# Tuning a minibinder against cbb3-type cytochrome c oxidase subunit III

The target was subunit III of a gammaproteobacterial cbb3-type cytochrome c oxidase, a respiratory enzyme that reduces oxygen to water. The binding site spanned helices and loops, mixing aromatic side chains with charged ones.

Target sequence: MPRLFVRRALFGATLLLTTAAGAAVDGPALYKEHCAKCHAETGQADNWRGYLYFARNFTSPAWQKKMSDNDILEQINDGPRIMPPFRDTLNSEQKAALIKVIRGFGGR

Starting minibinder, 89 residues in four helices: MKKFTKEEKEKLIKLMEKAFENPENEPDEELDKEAKELFKNFSDDDLEELADVWDEYLEENGMEIDEDNAEKRQQLNEALLEFAKKYLQ

Predicted complex (target, then binder):
Amino acid sequence: MPRLFVRRALFGATLLLTTAAGAAVDGPALYKEHCAKCHAETGQADNWRGYLYFARNFTSPAWQKKMSDNDILEQINDGPRIMPPFRDTLNSEQKAALIKVIRGFGGR
Amino acid sequence: MKKFTKEEKEKLIKLMEKAFENPENEPDEELDKEAKELFKNFSDDDLEELADVWDEYLEENGMEIDEDNAEKRQQLNEALLEFAKKYLQ
Repeated sequence: MPRLFVRRALFGATLLLTTAAGAAVDGPALYKEHCAKCHAETGQADNWRGYLYFARNFTSPAWQKKMSDNDILEQINDGPRIMPPFRDTLNSEQKAALIKVIRGFGGR
Repeated sequence: MKKFTKEEKEKLIKLMEKAFENPENEPDEELDKEAKELFKNFSDDDLEELADVWDEYLEENGMEIDEDNAEKRQQLNEALLEFAKKYLQ
């Protein structure tokens, strides 16, 4: 068991190394890494962190209608209180990719 | 704003105390179920309004919360617990 799982992990790491040369931005992976802990992989914010920290529910039609793309960008840049500010840690292409993922939860 | 009943407020405070014992905010399926049950009758608009009240509370009480470390997360958790005890009905 240990040798089999280690072998698979090593192969995965090797493949990632060979594609580091400027693969397109992976919005879903960025969302999973930075947002899903509180907003959930479904965008519903229906986990304990979403409820107790009042994360926005991205599947809400009212929220989707209220927020322009620029409003969402500023939330990503500035990070309200517990949400980390991404102004200096993500580039513009990464932020645009995240906005597309967030819009996808509104039924796009 | 939707009001918490006395029972809902007590359940929220106990849930926060239990959840905040884990400073790493790790996934927890039991906490997920408890939180979902507690908030089951809150609409998205209710939750958005509650979030706005929480934001206003932080500003009015001068809470400076630096991001990205465990001490700051603990300070936020203590403020949330006080908010629940003091301002939620």

On the target, W48, Y51, L52, Y53 and F54 formed a hydrophobic patch, accompanied by the basic residues K37, R49, R56, K66 and R81. All structures and binding effects were computed with a model of the interface, and none was measured. Each design applied one or more swaps to the current lead, the best binder up to that point, and was compared with it.

## Design 1: E24K+A35L+L47K+K72E

Predicted affinity rose with E24K+A35L+L47K+K72E. In binder helix 2, A35 had rested against target W48 and Y51, and leucine reached target L52 as well, plausibly filling the hydrophobic patch more fully. Binder position 24 lost its backbone hydrogen bond to target K37, K47 only grazed target Y51, and E72 made no lasting contact. A35L was the likeliest contributor, though its effect was not isolated. All four swaps were carried forward.

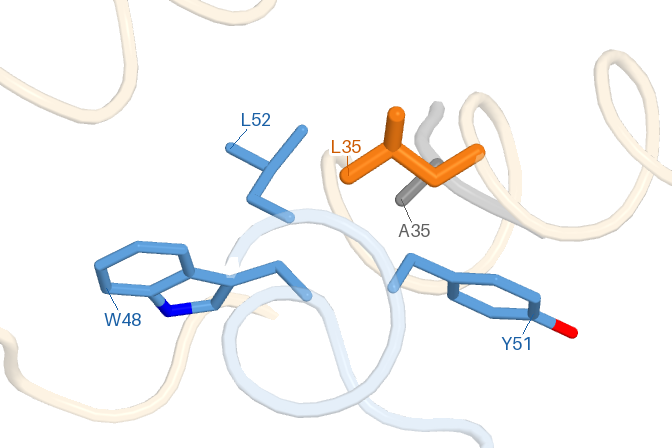
A35L is shown with the old side chain in gray, the new one in orange, and target W48, Y51 and L52 in blue. These views use one predicted model apiece and draw its polar contacts as dashes; the discussion ignores those that don't recur across predictions.

## Design 2: F20L+M63I

F20L+M63I scored above the current lead. In helix 1, binder F20 had lain against target L52 and Y53, whereas leucine met W48 and Y53. The following binder loop rearranged its contacts: P23 settled against target W48, the K24 backbone hydrogen-bonded to target R49, and N25 to target K37. Binder position 63 brushed target R81 before and after, so the gain more probably arose near position 20. Both swaps were kept.

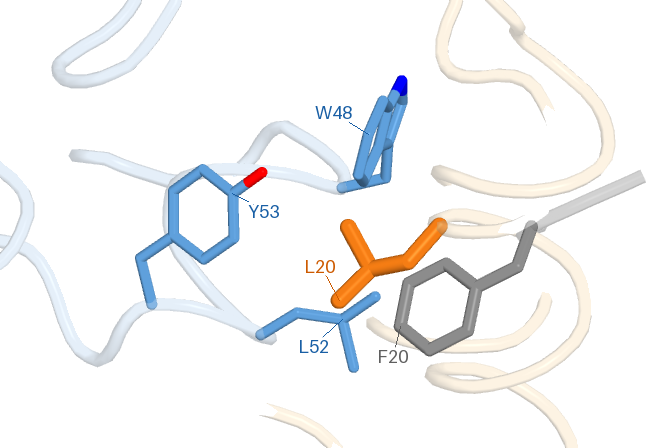
F20L is shown beside target W48, L52 and Y53.

## Design 3: A19I

Predicted binding was weaker with A19I. This helix 1 alanine had touched target W48, and isoleucine added target L52. However, binder L20 left target Y53 and binder P23 left W48. The bulkier side chain may have displaced its neighbours, costing more than it added, and alanine was retained.

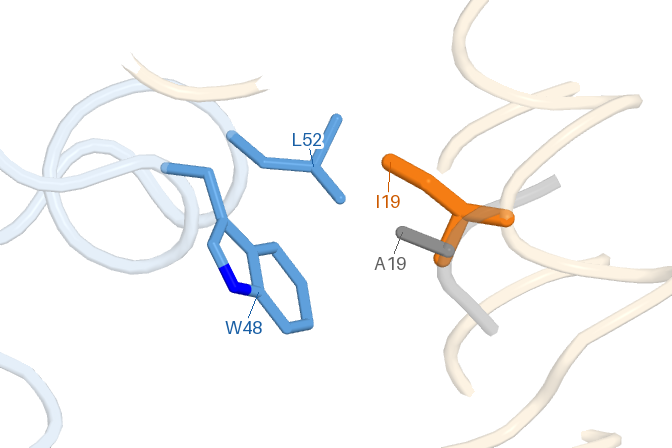
A19I is shown with target W48 and L52.

## Design 4: L35I+E48D

With L35I+E48D, predicted affinity fell sharply. Binder I35 still met target W48, Y51 and L52. In helix 3, binder E48 had leaned on target R56 and W63 and formed salt bridges with R56 and K66. Aspartate, one carbon shorter, held R56 but lost W63 and K66. Either that reduced reach or the altered shape at position 35 could have been responsible, and neither swap was kept.

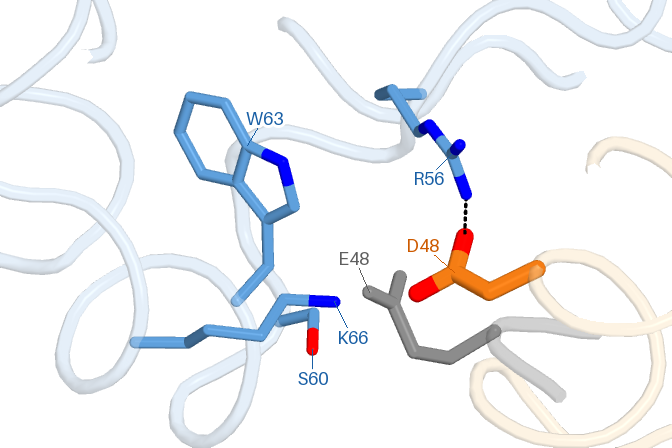
E48D is shown among target R56, S60, W63 and K66.

## Design 5: L35I+F83L

L35I+F83L scored far below the current lead and was discarded. Binder F83, in helix 4, gave up only a glancing contact with target F54, while I35 again kept leucine's partners. The recurrence of L35I in another large drop cast suspicion on it, without isolating it. Isoleucine branches closer to the backbone than leucine, so it may have touched the same residues while fitting them less well.

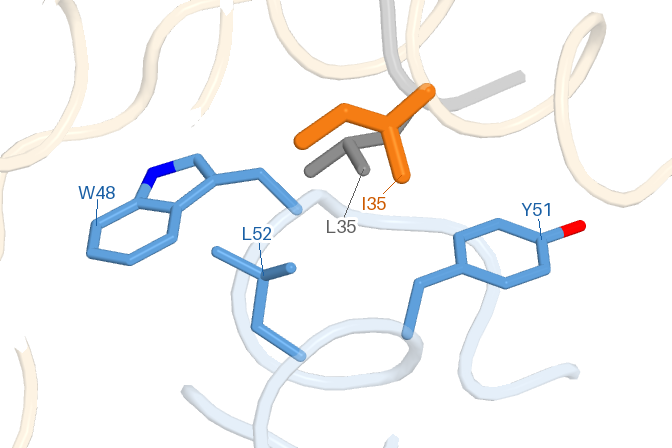
L35I is shown against target W48, Y51 and L52.

## Design 6: F39V

F39V was predicted to be neutral. Valine preserved this helix 2 position's contact with target Y51, and binder E64 gained one with target R81. An aromatic ring seemed unnecessary here, but with no clear gain the current lead kept F39.

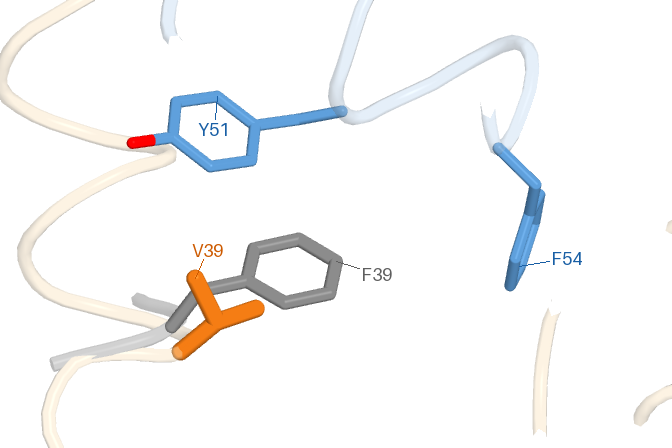
F39V is shown near target Y51 and F54.

## Design 7: D55S

D55S was predicted to be strongly deleterious. From helix 3, binder D55 had formed salt bridges with target R56 and R81. Serine still touched R81 but had no charge to offer either arginine. This single swap suggested that the negative charge mattered more than mere contact, and D55 stayed.

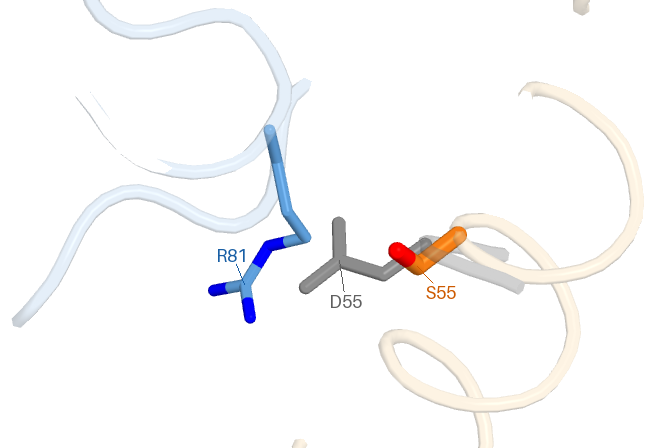
D55S is shown by target R81, with the old binder laid onto the new pose.

## Design 8: D32N

Predicted affinity fell with D32N. Like the aspartate in helix 2, asparagine lay against target N47 and hydrogen-bonded to the backbone of target W48, so its own contacts did not explain the drop. A charged carboxylate may have accepted that hydrogen bond better than a neutral amide. Binder P23 also lost touch with W48, and the swap was dropped.

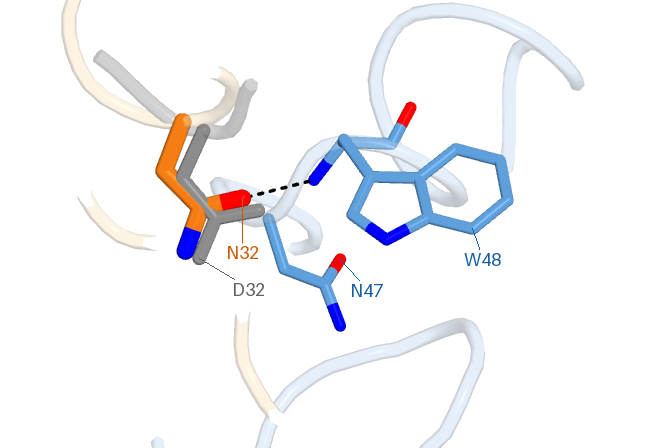
D32N is shown with target N47 and W48.

## Design 9: D32V+E48D

D32V+E48D scored below the current lead. Binder V32 touched target W48, but its nonpolar side chain could not keep the hydrogen bond to that residue's backbone. Binder D48 retained the salt bridges with target R56 and K66 this time, yet again lost target W63. Either loss could have mattered, and the pair was set aside.

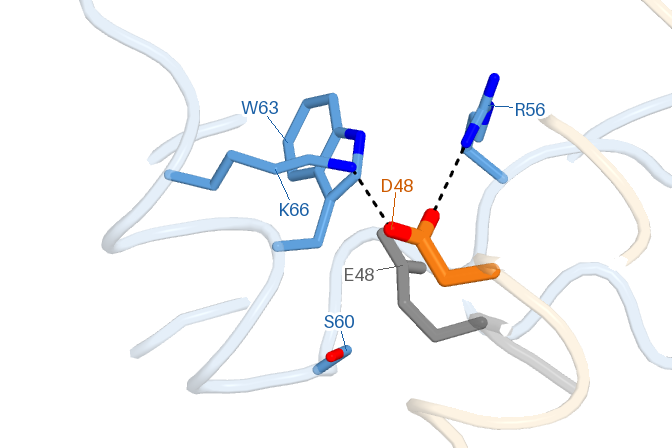
E48D is shown alongside target R56, S60, W63 and K66.

## Design 10: N25D+D28M+D44Y+E59Y

Predicted binding was weaker for N25D+D28M+D44Y+E59Y. In the binder's first loop, position 25 traded a hydrogen bond to target K37 for a salt bridge with target R49, while position 28 still only skimmed target W48. In helix 3, D44Y exchanged a hydrogen bond to target N57 for contact with target S60, A62 and W63, and E59Y lost a faint contact with target R81. The new interactions apparently did not repay the losses, though no single swap could be blamed. None was kept.

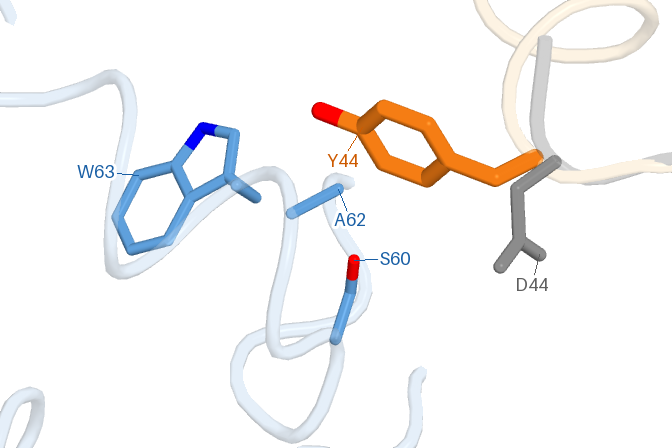
D44Y is shown near target S60, A62 and W63, with the old binder overlaid on the new pose.

## Design 11: E67Q+F83H

E67Q+F83H was predicted to be deleterious. Binder E67, in the loop before helix 4, had paired with target K37 and R49, lain along R49 and Y53, and hydrogen-bonded to Y53. Neutral glutamine instead bonded to the backbone of target I82, and the binder shifted on the target. Binder H83 made no stable contact. Losing the charge at 67 seemed the likelier cause, and both swaps were rejected.

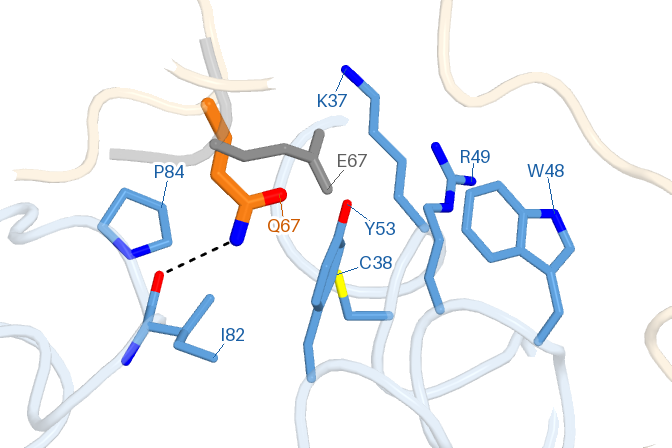
E67Q is shown amid target residues including K37, R49, Y53 and I82.

## Design 12: E48D+D52E

Predicted affinity fell with E48D+D52E, although net charge was unchanged. Both helix 3 acids had formed salt bridges with target R56 and K66. Afterwards the pose moved, binder D48 held only R56, and binder E52 had no persistent partner. Placement of the carboxylates appeared to matter as well as charge, so the original pair remained.

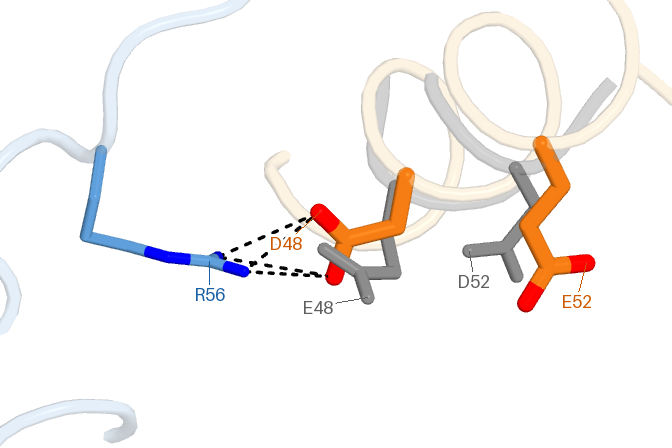
E48D+D52E is shown by target R56, with the old binder superimposed on the new pose.

## Design 13: L80M

L80M was predicted to be beneficial. In helix 4, binder L80 had only just reached target F54, whereas methionine nestled against the ring, and binder F39 gained contact with it too. The longer, unbranched side chain probably adapted better to the aromatic surface. This design became the current lead.

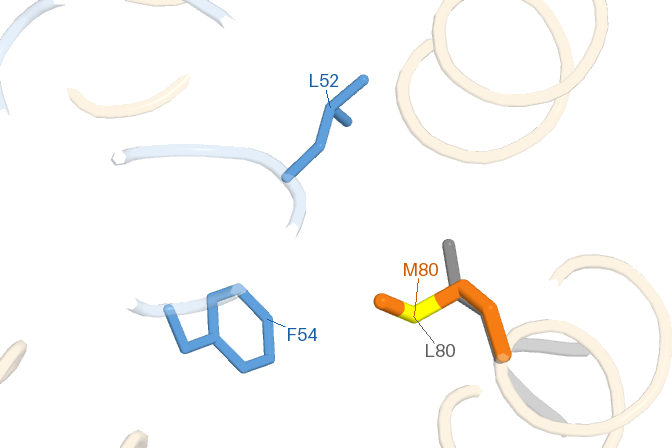
L80M is shown with target L52 and F54.

## Design 14: E67S

Predicted binding was much weaker with E67S. Serine gave up the binder glutamate's interactions with target K37, R49 and Y53, instead touching target I82 and bonding to its backbone. Here the effect of position 67 was isolated. Together with the glutamine variant, it suggested that this basic part of the site favored a long, acidic side chain. E67 was retained.

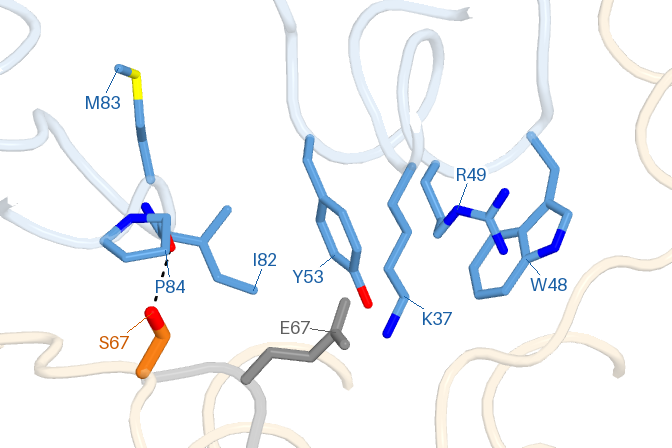
E67S is shown among target residues including K37, R49, Y53 and I82.

## Design 15: L35N

L35N scored far below the current lead. Binder N35 kept target Y51 but lost target W48 and L52, and binder L20 and P23 also came away from the patch. A polar amide was probably a poor match for this hydrophobic surface, where it would shed water with little compensation. Leucine stayed.

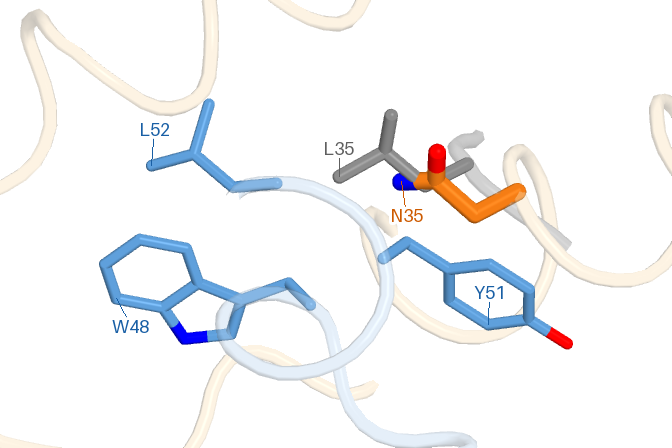
L35N is shown facing target W48, Y51 and L52.

## Design 16: D68A

Predicted affinity fell steeply with D68A. Neither residue at this binder loop position made lasting contact with the target, so direct contacts offered no explanation. Elsewhere, binder L20 lost target W48 and Y53, and binder P23 lost W48. The aspartate may have shaped the loop carrying E67, or complemented the site's positive charge from a distance. The swap was not adopted.

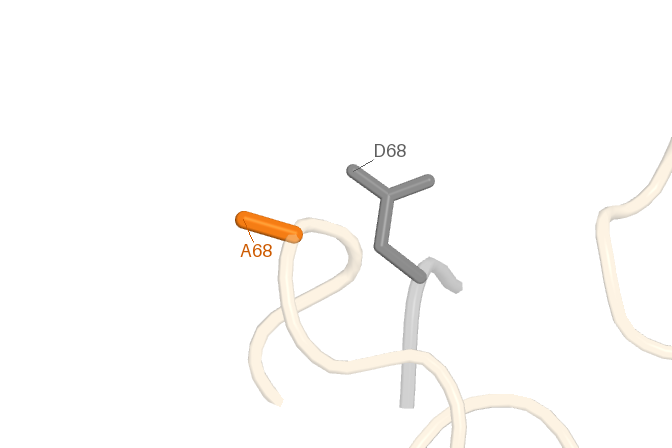
D68A is shown with the old binder laid onto the new pose and no target residue close enough to draw.

## The final design

Design 13 was the best overall, carrying F20L+E24K+A35L+L47K+M63I+K72E+L80M. It scored far above the starting binder, and its interface was predicted with confidence.

Final sequence: MKKFTKEEKEKLIKLMEKALENPKNEPDEELDKELKELFKNFSDDDKEELADVWDEYLEENGIEIDEDNAEERQQLNEAMLEFAKKYLQ

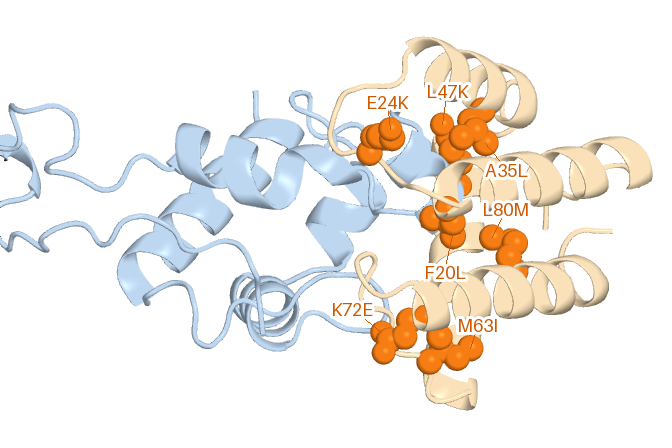
The final complex is shown with the target in pale blue, the binder in pale orange, and side chains that differ from the start as orange spheres.

## What this target wanted from a binder

The predictions favored well-fitted hydrophobic side chains over the target's aromatic patch: leucine at binder position 35 against W48, Y51 and L52, leucine at 20 against W48 and Y53, and methionine at 80 against F54. Of these gains, only that of methionine was isolated. Binder position 19 did better as alanine than isoleucine, while 39 tolerated valine. Contact between binder P23 and target W48 vanished in every design that scored below the current lead, making it a useful marker of fit, though not a proven cause.

Around the patch, the predictions favored precisely placed acids on the binder: E67 for target K37 and R49, D55 for target R56 and R81, E48 and D52 for target R56 and K66, and D32 for the backbone of target W48. Binder D68 was worth keeping even without a direct partner.

The models disfavored removing the charge at binder positions 32, 55, 67 or 68, and putting a polar side chain at 35. Isoleucine at 35 and altered acid lengths at 48 and 52 also looked best avoided, although these appeared only in combinations.